Researcher: The target is an HPF/RaiA family ribosome-associated protein from Oceanospirillaceae, and the binder is a nanobody, numbered sequentially rather than by an antibody scheme.

Target: MITSTLFRHGLKPGAARDQIDHRLQRLERAAPRVTRVDIVVDQVAHQGQANKLYQCHISLRAAGRKTFDIYTNNGSISTAVADAFDQMFDLIRFRGLGAGQAGLAD

Starting nanobody: QWQLVESGGGLVQAGGSLRLSCTASGFAASLRIMGWYRQTAGNEREWVAFINRNGYTDYADSVKGRFTISRDNAKNTVYLQMNSLKPEDTAVYYCATLKKENGMVYMYWGQGTPVTVSS

Predicted structure:
């Protein structure tokens, strides 16, 4: 599985790097047909509030399939990352892209 | 009691439209991902479309551009707008979702709603 992770706008990865690495290991075990995963974390325009808004984009490619894309926004980088991965795992389960069991451990 | 209830199926002529709905009852929180499968006699269930919690959608190639999935989180309801229907779309349509029980995530199905498209 080929991976890349990019933090745009000079964002410091902090704890989010370890979160991403751990979840990528889970993904590789759960979905061995996934060939490529790209993660982009970015700061996006303010929503008229004092808090900054961050976006996590996960792009996933599986053999013989088109690319799947998940976008999440949150005031916390860690929460945007966690939510994006949770939705990608749900997609894998719902589409039967996983390693074979009808019931999958959460 | 938890259950998925589909409605909106029926008989329609080719080129016509139908709108399916699926309501989840007995759920304590918003559903994570919902979608539709369909099945003809003697065949495995075929994925049609899904929508996740944030509104990301995807479609099988055979229905792309003709079918639109949407959701109403306040009603725990998912909709499938089926336009430009073809005889090949004739099937029983099943609503599906994911549910966690005892640390495991399972796919759950509605009873199905039959759709017949006549030439």
């Amino acid at each position: 599985m080929i991976t890349s992770t990019l933090f745009r706008h000079g964002l410091k990865p902090g704890a989010a790097r370890d979160q991403i690495d751990h979840r990528l290991q889970r993904l590789e075990r759960a979905a061995p047909r996934v060939t490529r995963v790209d993660i982009v974390v970015d700061q996006v325009a303010h929503q008229g509030q004092a808090n900054k808004l961050y976006q996590c984009h996960i792009s996933l490619r599986a053999a013989g399939r088109k690319t799947f894309d998940i976008y999440t926004n949150n005031g916390s980088i860690s929460t945007a990352v966690a939510d994006a991965f949770d939705q990608m795992f749900d997609l894998i389960r719902f589409r039967g892209l996983g390693a074979g069991q009808a019931g999958l451990a959460d | 009691q938890w259950q998925l209830v589909e409605s909106g199926g029926g008989l329609v002529q080719a080129g016509g439209s139908l709108r399916l709905s699926c309501t989840a009852s007995g759920f304590a929180a918003s559903l994570r991902i919902m979608g539709w499968y369909r099945q003809t006699a003697g065949n495995e269930r075929e994925w049609v479309a899904f929508i996740n919690r944030n509104g990301y959608t995807d479609y099988a190639d055979s229905v792309k551009g003709r079918f639109t999935i949407s959701r109403d989180n306040a009603k725990n309801t998912v909709y499938l707008q089926m336009n430009s229907l073809k005889p090949e779309d004739t099937a029983v349509y099943y609503c599906a979702t994911l549910k966690k029980e005892n640390g495991m995530v399972y796919m759950y199905w509605g009873q199905g709603t039959p759709v017949t498209v006549s030439s």

Where is the site?

Modeller: It spans the target's helical stretch from Asp83 to Arg95, the strand from Phe68 to Thr72, and loop residues including Lys66 and Asp106. Every structure and outcome here is computed, and none is measured.

Researcher: Binder Asp58, in CDR2, forms a salt bridge with target Lys66. How does Asp58→Thr look for binding?

Modeller: Poor; predicted binding deteriorates. Threonine hydrogen-bonds to target Gln87, but the pose shifts and binder Arg53 loses its salt bridge to target Asp83. Giving up two charge pairs probably outweighs the new bond.

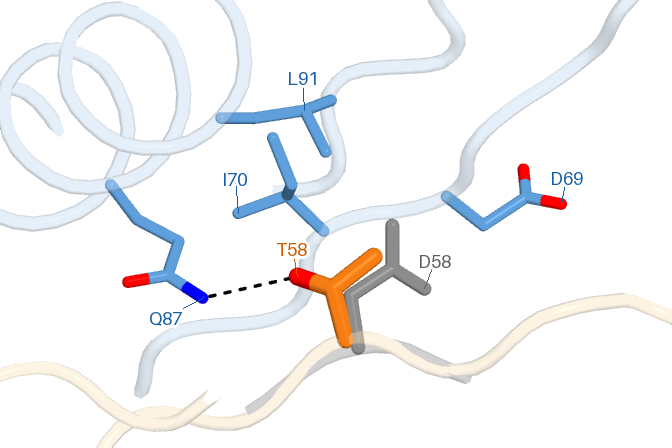
Asp58→Thr, with the old binder overlaid on the new pose, the old side chain gray, the new orange, and target Asp69, Ile70, Gln87 and Leu91 blue. The close-ups each come from a single predicted structure, whose polar contacts are dashed; the discussion ignores those that don't recur across predictions.

Researcher: In CDR3, Val105 rests against target Arg93 and Asp106 and pairs backbones with target Leu104. Is Val105→Glu a gain, a loss or neutral?

Modeller: A predicted loss. Those contacts disappear, as do two salt bridges elsewhere. Glutamate sits near target Asp90, so repulsion likely unsettles the loop.

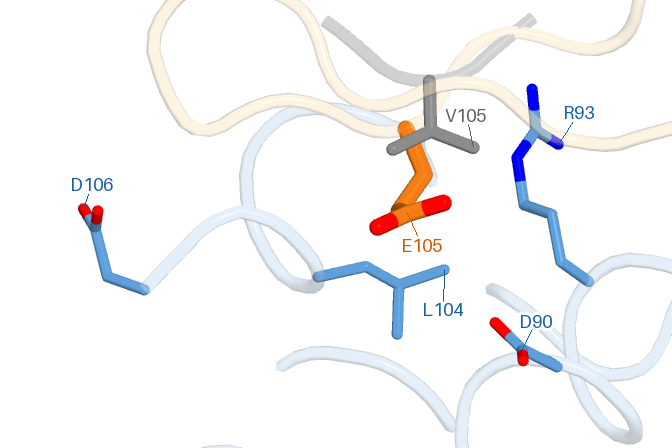
Val105→Glu with target Asp90, Arg93, Leu104 and Asp106.

Researcher: Ile33, in CDR1, touches target Asp90 and Phe94. What does Ile33→Tyr do to affinity?

Modeller: Reduces it sharply, in the prediction. No reliable pose emerges, so crowding by the larger ring is only a guess.

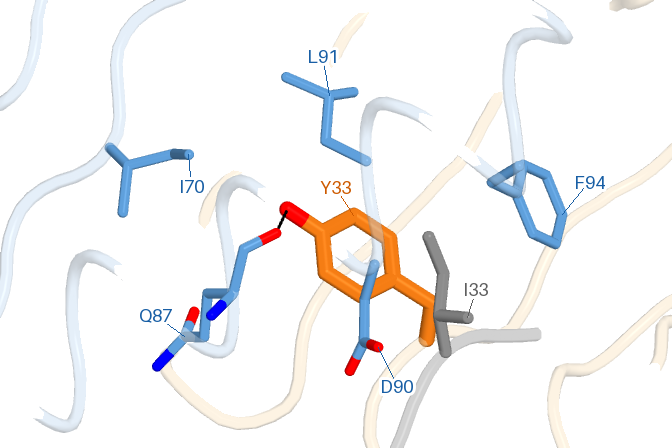
Ile33→Tyr with target Gln87, Asp90, Leu91 and Phe94.

Researcher: Asn54, in CDR2, hydrogen-bonds to target Gln87. How does Asn54→Leu look?

Modeller: Promising: predicted binding improves, and this becomes the running best. Leucine lies against target Gln87, although binder Asn52 also loses its hydrogen bond there. Nonpolar contact may be worth more here than polar bonds that compete with water.

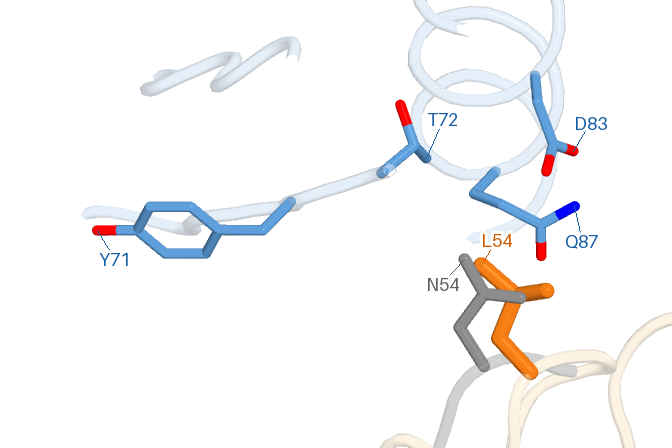
Asn54→Leu with target Tyr71, Thr72, Asp83 and Gln87.

Researcher: Tyr59, in CDR2, only grazes target Lys66. Label Tyr59→Leu as gain, loss or neutral.

Modeller: Neutral for computed binding, so tyrosine stays. Leucine finds no lasting contact, suggesting this side chain contributes little.

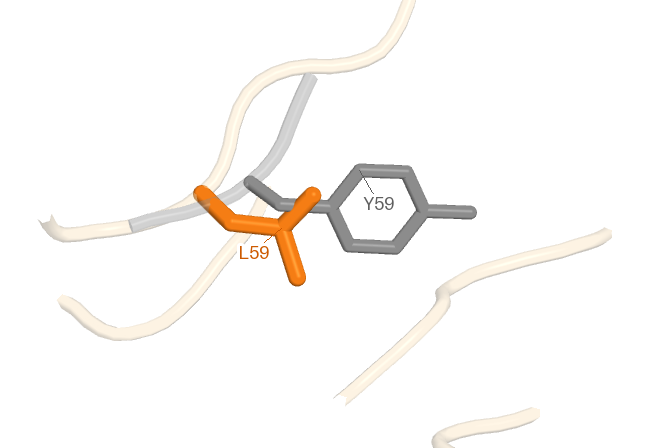
Tyr59→Leu, with no target residue near enough to draw.

Researcher: In the running best, CDR2's Tyr56 just brushes target Asp69. What does Tyr56→Gln do to affinity?

Modeller: Raises it, as modelled, and the change is kept. Glutamine hydrogen-bonds to the backbone of target Tyr71. A flexible amide seems to suit this strand, even though binder Asp58 loses its salt bridge and binder Arg32 its packing against target Asp90.

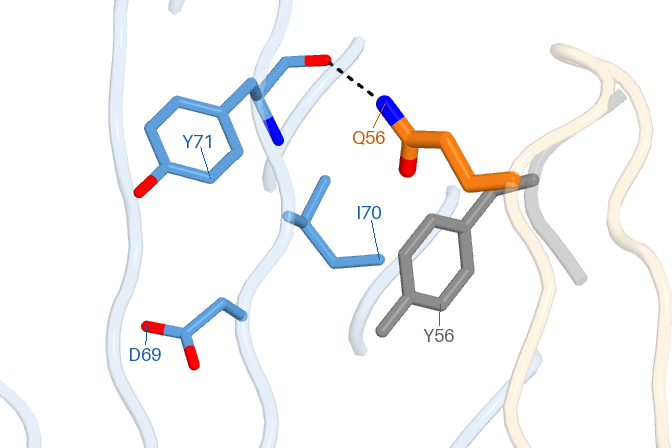
Tyr56→Gln with target Asp69, Ile70 and Tyr71.

Researcher: Leu98, in CDR3, contacts target Asp90, Arg93 and Phe94. How does Leu98→Ala look?

Modeller: Unremarkable, with predicted binding about unchanged, so leucine stays. Alanine still reaches target Arg93 and Phe94. Other contacts rearrange, and a new salt bridge from binder Arg32 to target Asp86 may help offset the lost bulk.

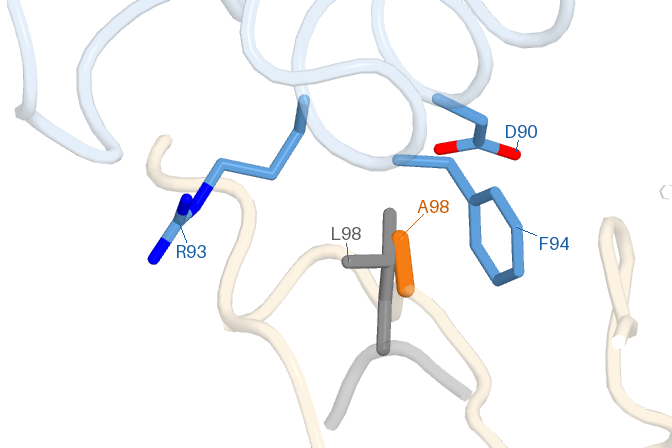
Leu98→Ala with target Asp90, Arg93 and Phe94.

Researcher: Binder Met104, in CDR3, lies along target Gly103, Leu104 and Ala105. Is Met104→Asn a gain, a loss or neutral?

Modeller: Neutral by prediction, and not kept. Asparagine touches only target Gly103, so methionine's wider coverage apparently adds little.

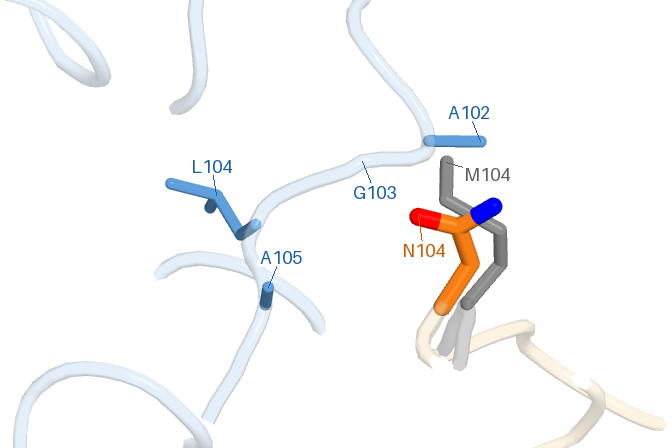
Met104→Asn with target Ala102, Gly103, Leu104 and Ala105.

Researcher: Binder Gln56 bonds to the backbone of target Tyr71. What does Gln56→Trp do to affinity?

Modeller: Reduces the computed affinity. Tryptophan trades that bond for contact with target Leu91, and binder Asn52 and Asp58 regain their polar contacts. Both aromatics trail glutamine, which suggests a slimmer polar side chain fits the strand better.

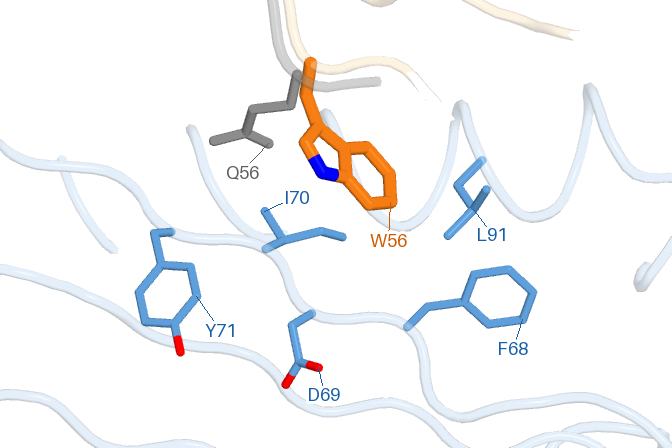
Gln56→Trp with target Asp69, Ile70, Tyr71 and Leu91.

Researcher: Binder Leu98 still meets target Asp90, Arg93 and Phe94. How does Leu98→Asn look?

Modeller: Predicted binding is much the same, so the running best stands. Asparagine keeps those partners and hydrogen-bonds to the side chain and backbone of target Asp90. The cost of shedding water may cancel that benefit.

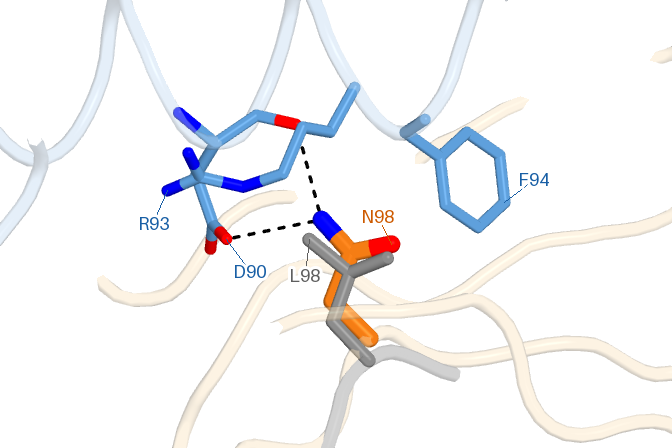
Leu98→Asn with target Asp90, Arg93 and Phe94.

Researcher: With Leu54 and Gln56 in the binder, its Ile33 still touches target Asp90 and Phe94. How would you label Ile33→Tyr in this background?

Modeller: A predicted loss. Tyrosine now has a defined pose, contacting target Gln87, Asp90, Leu91 and Phe94 and bonding to the Gln87 backbone. Those extra contacts don't explain the decline, but both tyrosine variants suggest the ring is too bulky here.

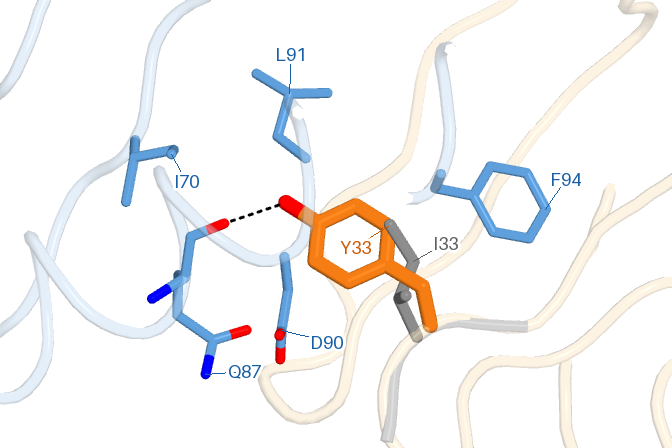
Ile33→Tyr with target Ile70, Gln87, Asp90, Leu91 and Phe94.

Researcher: Binder Met104 covers target Gly103 through Ala105. What does Met104→Leu do to affinity?

Modeller: Leaves predicted affinity about where it is, and methionine stays. Leucine touches only target Ala105, again suggesting a tolerant position.

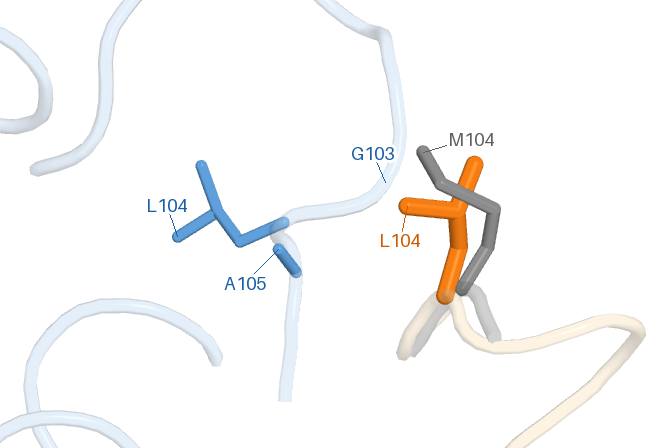
Met104→Leu with target Gly103, Leu104 and Ala105.

Researcher: Lys100, in CDR3, sits against target Asp106 in a salt bridge. How does Lys100→Tyr look?

Modeller: Unremarkable; modelled binding holds level, and lysine stays. Tyrosine hydrogen-bonds to target Asp90, while binder Met104 and Val105 lose contacts with the target's terminal loop. Gains on the helix may balance losses on the loop.

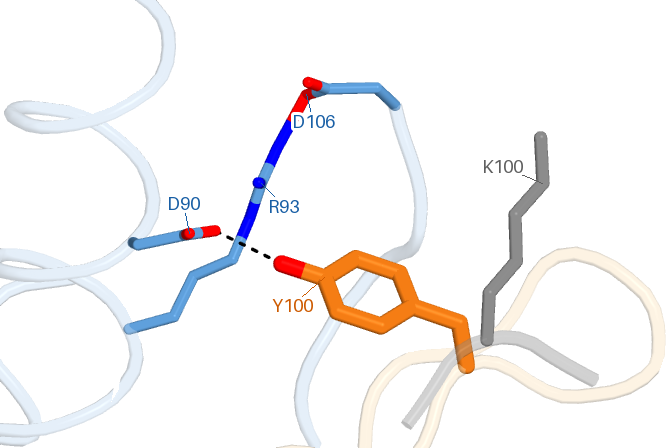
Lys100→Tyr with target Asp90, Arg93 and Asp106.

Researcher: Asn52, in CDR2, now scarcely reaches target Ile70 and Gln87. Is Asn52→Leu a gain, a loss or neutral?

Modeller: A predicted gain, making it the running best. Leucine settles against both residues, binder Arg53 adds a backbone hydrogen bond to target Gln87, and binder Leu54 reaches target Asp83. Leucine probably fills space between strand and helix that the underused amide leaves open.

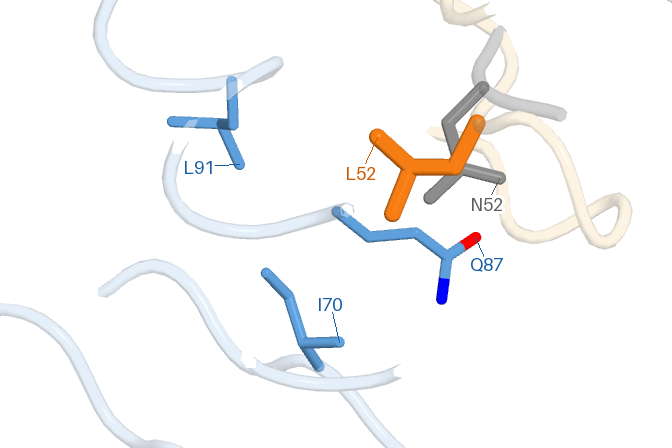
Asn52→Leu with target Ile70, Gln87 and Leu91.

Researcher: Binder Leu54 leans on target Asp83 and Gln87, and its backbone bonds to the latter. What does Leu54→Gly do to affinity?

Modeller: Lowers it, by prediction. Glycine keeps the backbone bond but loses the packing, and binder Arg53 loses its bond to target Gln87. Since asparagine also trails leucine, the nonpolar side chain likely matters.

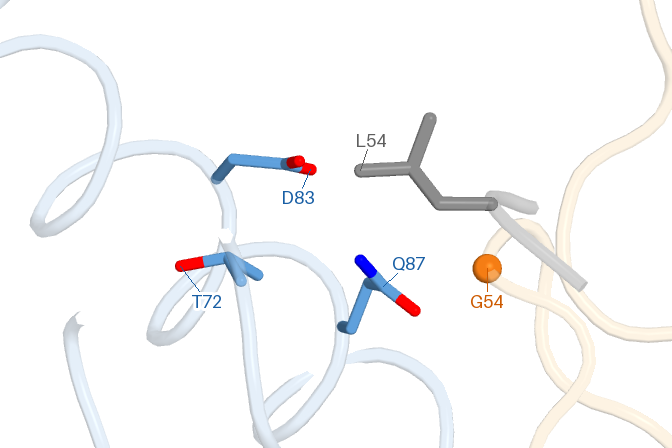
Leu54→Gly with target Thr72, Asp83 and Gln87.

Researcher: Binder Tyr59 still only skims target Lys66. How does Tyr59→Trp look?

Modeller: Expected binding is about unchanged, so tyrosine stays. Tryptophan's backbone bonds to target Lys66, but binder Asp61 loses its salt bridge there, and binder Arg53 and Val105 lose backbone bonds. The exchange may simply even out.

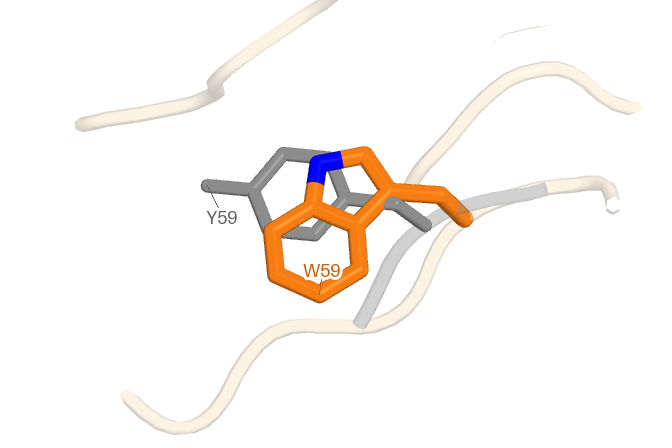
Tyr59→Trp, with no target residue near enough to draw.

Researcher: Which variant ranks best overall?

Modeller: The one combining Asn52→Leu, Asn54→Leu and Tyr56→Gln. Its predicted binding is far better than the start's, and its interface is modelled with confidence.

Its sequence: QWQLVESGGGLVQAGGSLRLSCTASGFAASLRIMGWYRQTAGNEREWVAFILRLGQTDYADSVKGRFTISRDNAKNTVYLQMNSLKPEDTAVYYCATLKKENGMVYMYWGQGTPVTVSS

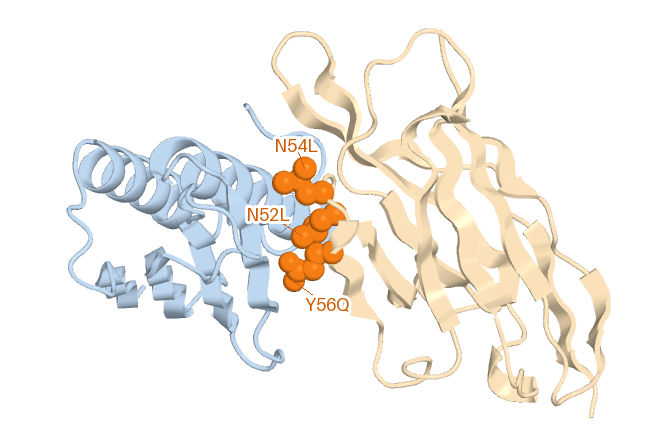
The whole complex, with the target pale blue, the binder pale orange, and the changed side chains Leu52, Leu54 and Gln56 as orange spheres.

Researcher: What does this target want from a binder?

Modeller: The predictions favor nonpolar cover over the helix. Binder Ile33, Tyr37, Trp47, Phe50, Ala96 and Met107 surround target Phe94, though only Ile33 among them is varied here. In CDR2, they favor leucines at 52 and 54 against target Ile70, Asp83 and Gln87, glutamine at 56 to bond with the strand backbone, and aspartate at 58 facing target Lys66. In CDR3, they favor valine over glutamate at 105.

Binder positions 59, 98, 100 and 104 tolerate the changes tried without benefiting. The predictions argue against bulky aromatics at binder 33 and 56, removing the side chain at 54, dropping the charge at 58, and placing a negative charge beside target Asp90.